# Mutating a minibinder against the YhcG PDDEXK nuclease domain-containing protein

The target, YhcG PDDEXK nuclease domain-containing protein: MVYERTALSRKPEETIRQELSDLRQHQQVAPDLLLKDPYVLDFLGLSDRYLEKDLEDAILREMEQFLLEMGAGFTFVARQKRLQIDDDDFYLDLLFYNHKLNRLVAVELKLGAFKHEYKSQMELCLRWLARHEQERHEEPPIGIILCAG

The starting binder: QKDGLLNVVVVIIVLDDDDDDDDDGTSRTFVFSYEIDADTDIEEIIMFIIQALAEALEIVINEEADEGASGSQ

Backbone model:
């Protein structure tokens, strides 16, 4: 088991500030922004929300790539799939079709502890998908909620 | 503060197809919980999450295949 620790933790503080300023100017998200240095985040006015979003995006990108490369029958359908349910818009992080399961597979990532509302929201989304996206001979969609926190 | 531990929870929700009561629908929920060292490198954390997803899916797929054997009904 190999730990690739925190190359940023060895950088001078000035270099870290310069890298963060450059990313803001170009609005690029890099995986090494996942390093959690509370002093740097506070100093630059970066919140846990900004860092959390970058981590969420990185995990979703790796999950999408992994599922597609796994060759286990997954076909990409959508990223950030919009579902209009009653008066509200919901966005699924990832939507796949799995040929072995003969069904849609919805994936959500939540950084933090599991909350029961996540399950209720996913069930609502799955029933919407079953009514609007499921083909007649397909199985009902399944939902996956990943919580890390 | 929980120093050094990260919880990974995988919740898989499967809609119930053979329920005669259609108005509210039912679902089956599978919950898998893991603890890992929060000091683990972020790339290893991501790979662990993906492996947990794959393991959970395999379990659900196998359980659904057993239910599909309707010859015993």
């Amino acid at each position: 088991m190999v730990y690739e620790r925190t190359a940023l933790s060895r950088k001078p503080e000035e270099t870290i500030r310069q890298e963060l300023s450059d990313l803001r100017q170009h609005q690029q998200v890099a995986p090494d922004l996942l390093l959690k240095d509370p002093y740097v985040l506070d100093f630059l006015g970066l919140s846990d929300r900004y860092l959390e979003k970058d981590l969420e995006d990185a995990i979703l990108r790796e999950m999408e790539q992994f599922l597609l490369e796994m060759g286990a029958g997954f076909t990409f359908v959508a990223r950030q799939k919009r579902l209009q349910i009653d008066d509200d818009d919901f966005y699924l992080d990832l939507l796949f079709y799995n040929h072995k399961l003969n069904r849609l597979v919805a994936v959500e990532l939540k950084l933090g502890a599991f909350k029961h509302e996540y399950k209720s929201q996913m069930e609502l989304c799955l029933r919407w998908l079953a009514r609007h996206e499921q083909e007649r001979h397909e199985e009902p969609p399944i939902g996956i909620i990943l919580c890390a926190g | 503060q929980k120093d050094g531990l990260l919880n990974v929870v995988v919740v898989i929700i499967v809609l119930d197809d053979d329920d005669d009561d259609d108005d509210d629908g039912t679902s089956r929920t599978f919950v898998f919980s893991y603890e890992i060292d929060a000091d683990t490198d972020i790339e290893e954390i991501i790979m662990f999450i993906i492996q947990a997803l794959a393991e959970a899916l395999e379990i659900v797929i196998n359980e659904e295949a057993d239910e599909g054997a309707s010859g015993s009904q």

Every structure and binding outcome here was computed, and none was measured.

## Step 1: D17N/I49V

D17N/I49V produced essentially unaltered predicted binding. In a binder loop, N17 kept the aspartate's contact with target P140 and added a hydrogen bond to E139. On the binder's helix, I49 had touched target I59, L146 and A148, whereas the shorter valine reached only L146. A gain and a loss may have cancelled, and the starting design stayed in place.

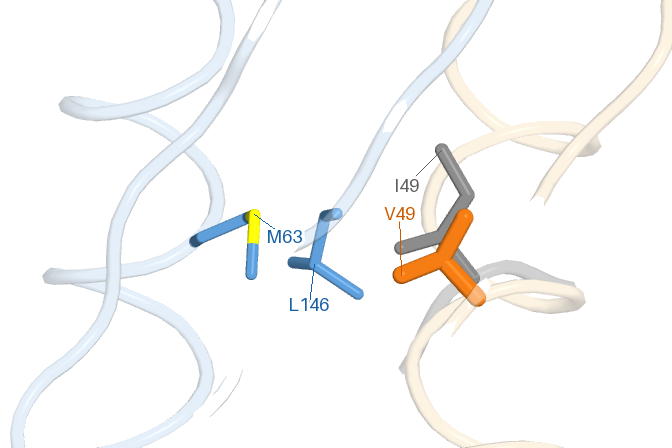
I49V near target M63 and L146, with the old side chain in gray, the new one in orange and target residues in blue. Throughout, dashed lines are the polar contacts of just the one model drawn; the text goes by what most predictions agree on, which may be fewer bonds.

## Step 2: V8A/V9A

The V8A/V9A form was predicted to grip the target less tightly and was dropped. Both positions lie in the binder's first strand. Position 8 still grazed target C147 and A148, and position 9 kept its backbone hydrogen bond to C147, so the contacts offer little explanation. Alanine favors strands less than valine does, which may have mattered.

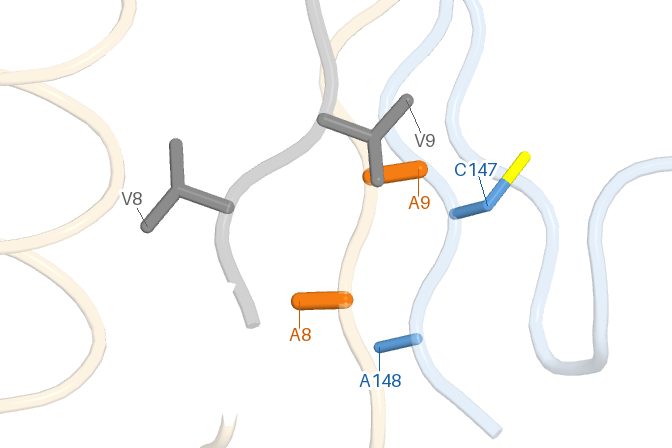
V8A and V9A beside target C147 and A148.

## Step 3: V8I/D41E/L57F

The predicted verdict on V8I/D41E/L57F was inconsequential. On the binder's helix, F57 retained the leucine's contact with target I144 and also reached F74. Binder I8 only brushed target L146 and C147, and loop position 41 had no lasting contact in either form. The hydrophobic patch apparently had room for a ring, but the starting design remained the best so far.

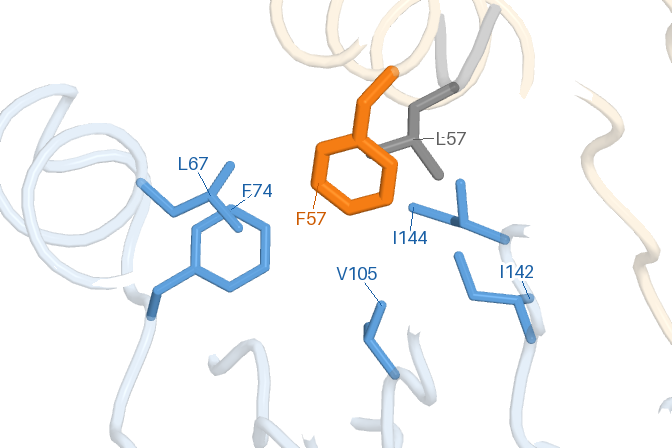
L57F among target L67, F74, I142 and I144.

## Step 4: I12V/D17K/I50F

For I12V/D17K/I50F, the computed call was no difference, and the set was left behind. Binder K17 formed a salt bridge with target E139, a natural pairing of charges. However, shortening strand residue I12 loosened its contact with target I144, and helix residue F50 touched only F66 where isoleucine had also met E62 and M63. Poorer packing may have offset the new charge pair.

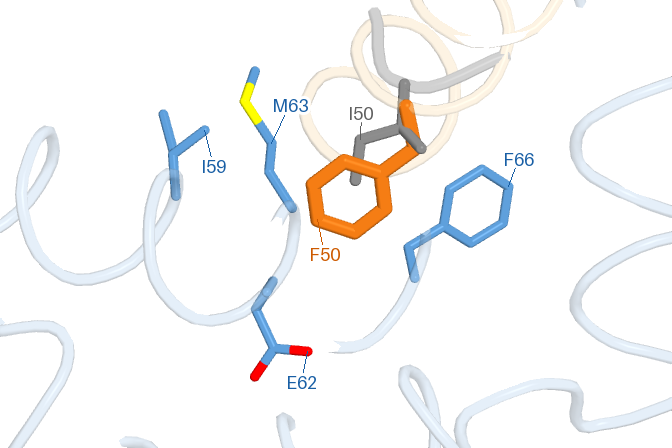
I50F near target I59, E62, M63 and F66.

## Step 5: G25A/T26A/L53K

What G25A/T26A/L53K produced was weaker predicted binding, so it was discarded. Binder L53 had nestled against target M63, I144 and L146. Lysine met F74 and I144 instead, and binder I50 lost target E62 and M63. The alanines gave up faint contacts with target R127. A charge among hydrophobic side chains is the likeliest culprit, though L53K was not tested alone.

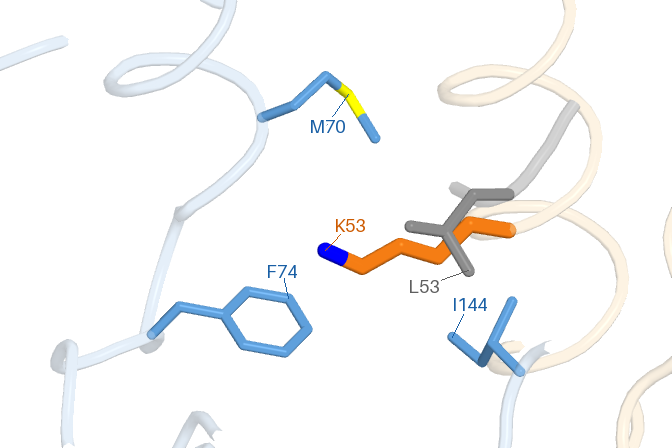
L53K near target M70, F74 and I144.

## Step 6: L6N/D24F

The L6N/D24F form was modelled to hold the target about as tightly, and it was not kept. In the binder's first strand, L6 had rested against target G149, which asparagine only skimmed. In the loop, F24 lost the aspartate's slight contact with target R127. Neither original contact seems to have been essential.

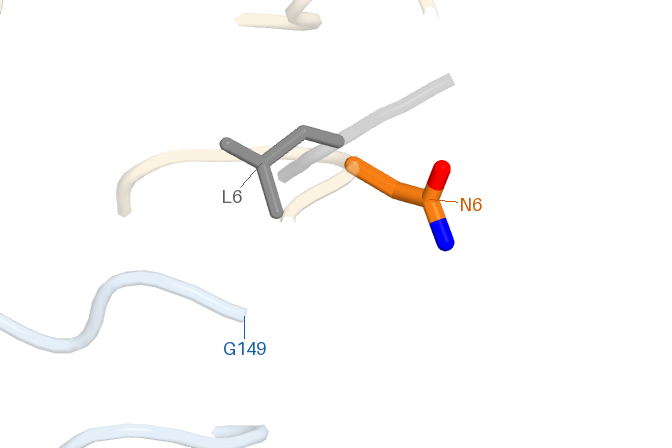
L6N beside target G149.

## Step 7: V10I/D24E

The predicted verdict on V10I/D24E was beneficial, making it the best design so far. Binder strand position 10 lay against target L146 both before and after, while loop residue E24 had no stable contact. The binder moved somewhat, and its I13 lost target E123. No new contact explains the gain, although isoleucine's extra carbon may have filled the space beside target L146 more fully.

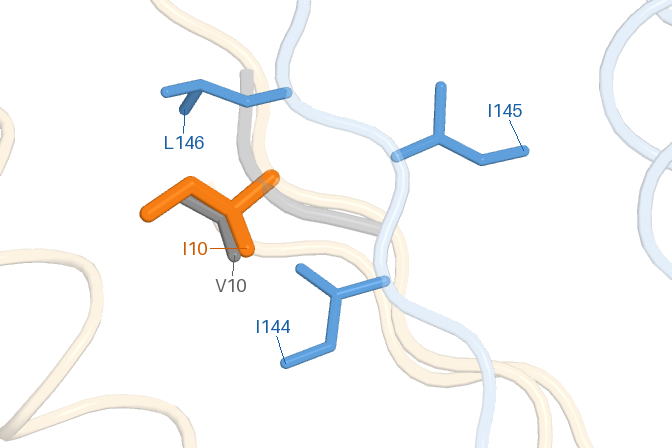
V10I against target I144, I145 and L146.

## Step 8: T26I/G68M

The computed call on T26I/G68M was better, and both mutations were carried forward. Late in the binder's helix, G68 had made no lasting contact, but methionine reached target L101. Binder I26 lost the threonine's glancing contact with target R127.

As the binder resettled, its V8, V9 and I13 gained target L146, F114 and E123, respectively, while some other contacts were lost. Methionine plausibly helped by covering a hydrophobic residue and by favoring a helix more than glycine does, but its share was not isolated.

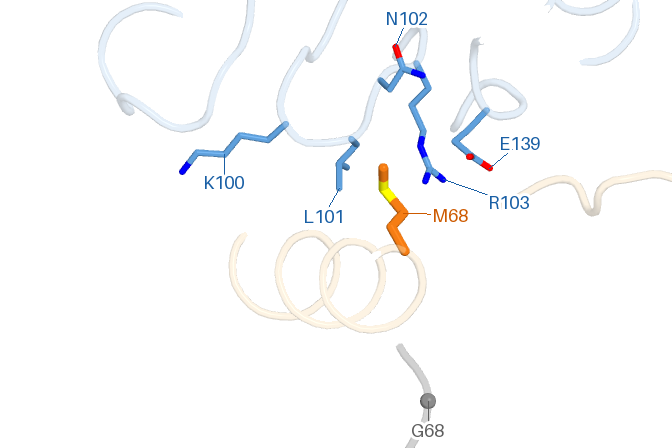
G68M near target K100, L101, N102 and R103.

## Step 9: I10V/A54M

I10V/A54M gave weaker predicted binding and was set aside. Back as valine, binder position 10 only grazed target L146 and its neighbors. On the helix, A54 had touched target F66, whereas the longer methionine met M70, which binder L57 no longer reached. The result fits a preference for isoleucine at position 10, but M54 may also have crowded the helix contacts.

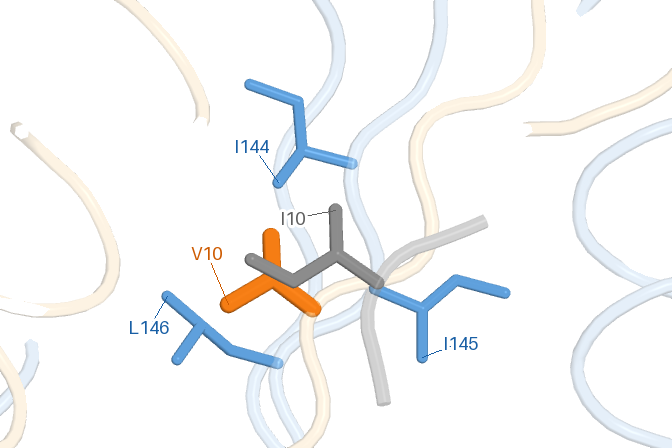
I10V beside target I144, I145 and L146.

## Step 10: I13L/D16Y/I61T

The I13L/D16Y/I61T form was predicted to grip far less tightly and was rejected. The binder sat differently on the target. Its helix residue I61 had leaned on target F74 and L101, and the smaller, polar threonine held neither. Strand residue L13 kept its backbone hydrogen bond to target G143 but exchanged L126 for I145, while loop residue Y16 lost a light touch on P140. Losing the hydrophobic anchor at position 61 is a plausible cause, though either other mutation could have contributed.

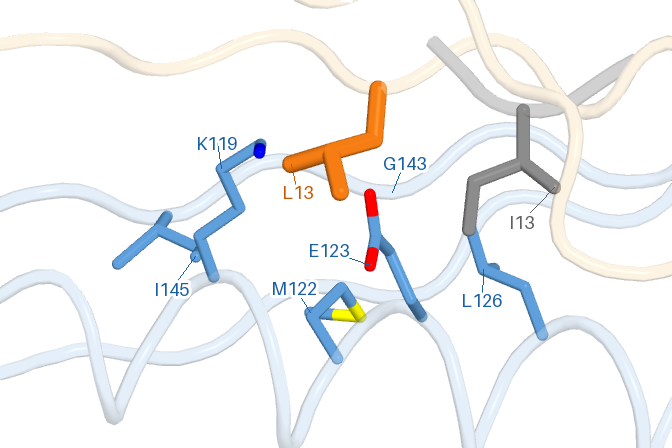
I13L among target K119, M122, E123, L126, G143 and I145.

## Step 11: I42E/M68Q

The predicted verdict on I42E/M68Q was detrimental, so the step 8 design stayed. Binder Q68 gave up methionine's contact with target L101 and merely brushed K100. At the helix's other end, E42 pressed against target L55, which isoleucine had only grazed, placing a charge beside a leucine. Both mutations made the helix more polar, which probably suited these hydrophobic partners poorly.

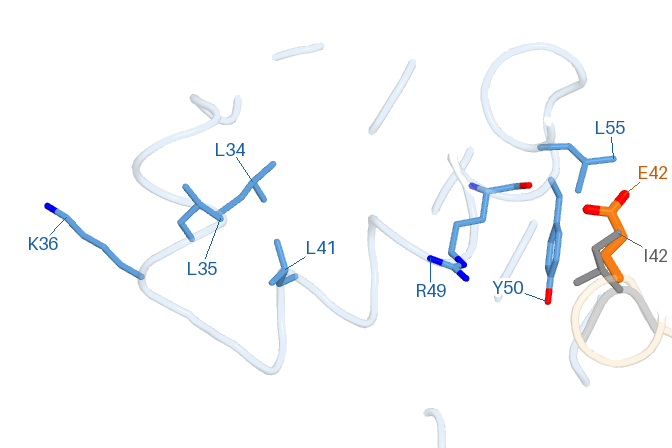
I42E near target L34, L35, Y50 and L55.

## Step 12: V8I/G25P/A65L

For V8I/G25P/A65L, the computed call was better, and it became the best design so far. On the binder's helix, A65 had hardly reached target L101, but leucine settled against both L101 and K100. In the loop, P25 met target E123 where glycine had no stable partner, and binder L15 gained target P140 and P141.

Binder position 8 stayed against target L146. Since V8I had also appeared in the neutral step 3, added hydrophobic coverage from L65 or a stiffer loop from P25 seem likelier explanations, though neither was tested alone.

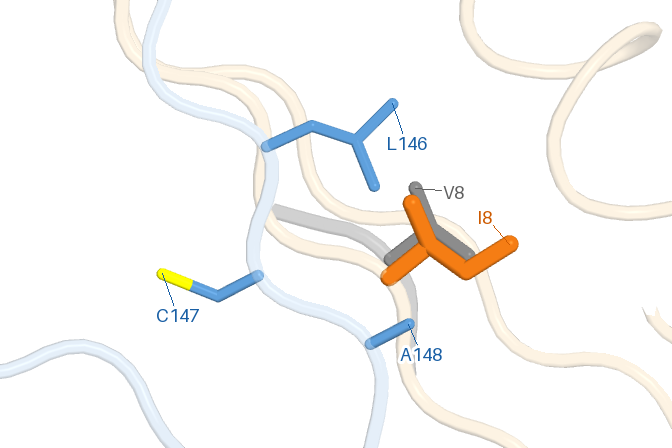
V8I beside target L146, C147 and A148.

## Step 13: V9E/D17P

What V9E/D17P produced was little change in predicted binding, and it was not adopted. Binder E9 preserved the contact with target F114 and the backbone hydrogen bond to C147. Proline at 17 still touched target P140 and removed a negative charge near E139, while binder D21 gained a salt bridge with target R127. These seemingly favorable changes brought no net benefit.

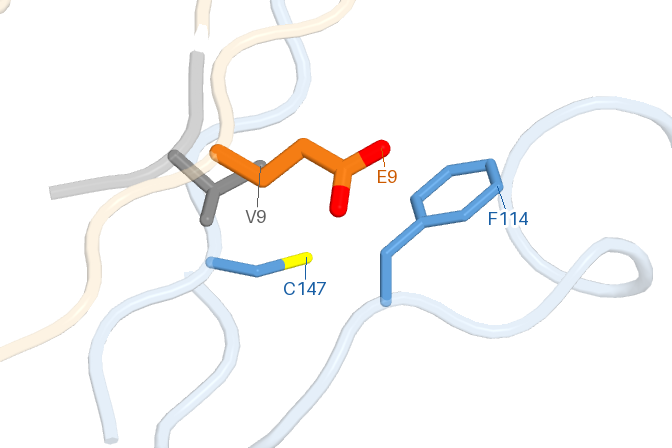
V9E beside target F114 and C147.

## Step 14: K2N/S27F/M47K

The K2N/S27F/M47K form was expected to grip about as tightly, leaving the step 12 design in place. In the binder's second strand, S27 had hydrogen-bonded to target K119, and phenylalanine lay against that lysine instead. Binder I13 lost target K119 and E123, so the ring may simply have traded contacts. Binder positions 2 and 47 had no steady partner before or after.

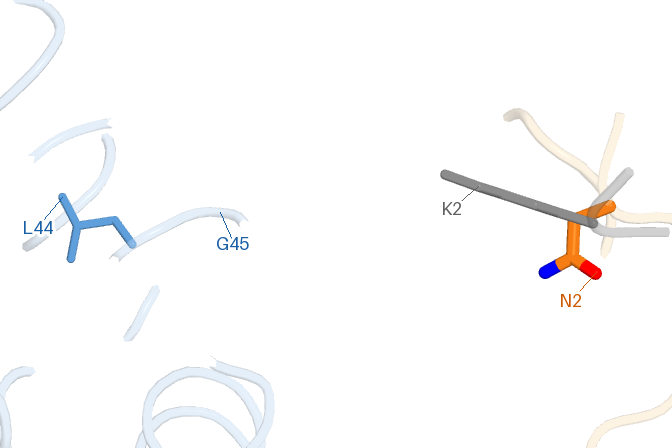
K2N near target L44 and G45.

## Step 15: D3L/G71A

The predicted verdict on D3L/G71A was inconsequential, and neither mutation was retained. Position 3 sits in the binder's opening loop and position 71 at the end of its helix. Neither engaged the target in either form, which probably explains the result, although binder I49 did lose target M63.

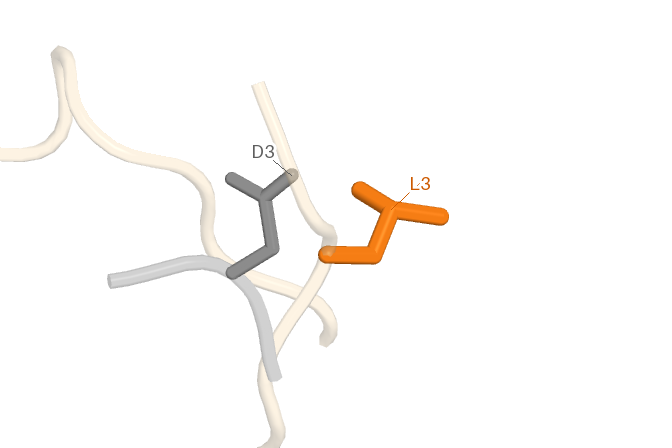
D3L, with no target residue close enough to draw.

## Step 16: V9E/T29V

On V9E/T29V, the computed call was no difference, so the best design so far stood. Binder E9 again kept target F114 and the backbone bond to C147, an interaction that needs no particular side chain. Position 29, in the binder's second strand, had no stable contact as threonine or as the similarly shaped valine.

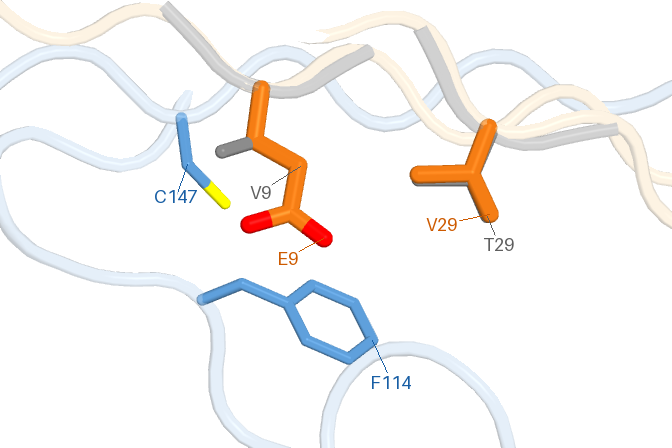
V9E and T29V, with target F114 and C147.

## Step 17: V9E/D16Q/A38I

V9E/D16Q/A38I produced practically unaltered predicted binding and was not carried forward. Binder E9 held the same contacts as valine. In the loops, Q16 skimmed target P140 as aspartate had, and I38 newly brushed target F43, while binder I45 lost target L44. Such marginal changes apparently counted for little.

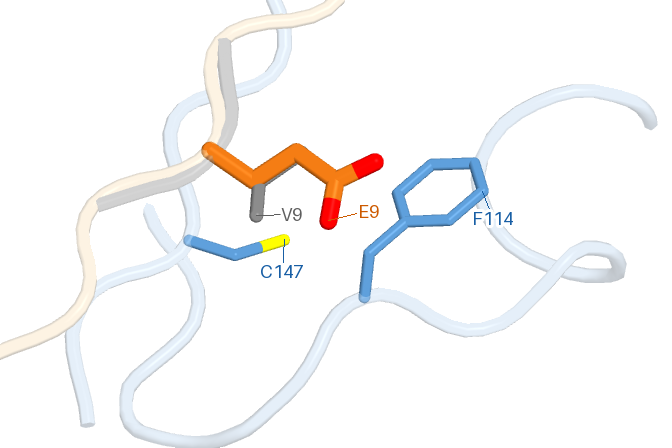
V9E next to target F114 and C147.

## The final design

The best design overall came from step 12 and carried V8I/V10I/D24E/G25P/T26I/A65L/G68M. It was predicted to bind far better than the start, with a confidently modelled interface.

Its sequence: QKDGLLNIVIVIIVLDDDDDDDDEPISRTFVFSYEIDADTDIEEIIMFIIQALAEALEIVINEELDEMASGSQ

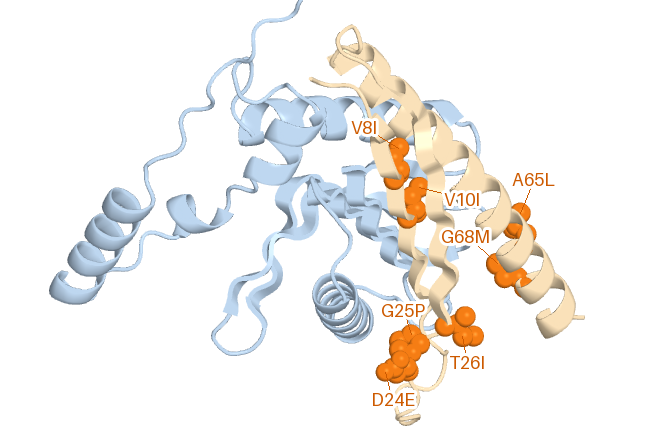
The final complex, with the target in pale blue, the binder in pale orange and side chains that differ from the start as orange spheres.

## What this target wants

The predictions favor a binder strand paired with the target's own, with backbone hydrogen bonds from binder positions 7, 9, 11 and 13 to target G149, C147, I145 and G143. Branched hydrophobic side chains suit this strand, notably I10 against target L146 and I13 against M122 and L126, followed by loop residue L15 near target P140. Position 9 tolerated glutamate.

They also favor a hydrophobic helix face. Binder I46, I49, I50, L53 and L57 covered the surface formed by target I59, M63, F66, I144 and L146. Farther along, binder I61, L65 and M68 gathered around target L101, and binder E64 paired with target R103.

The changes to avoid, judging from combined mutations, are charged or polar residues at binder positions 42, 53, 61 and 68, alanines at 8 and 9 together, and the I10V/A54M pair. Adjusting the charge near target E139 brought no predicted gain.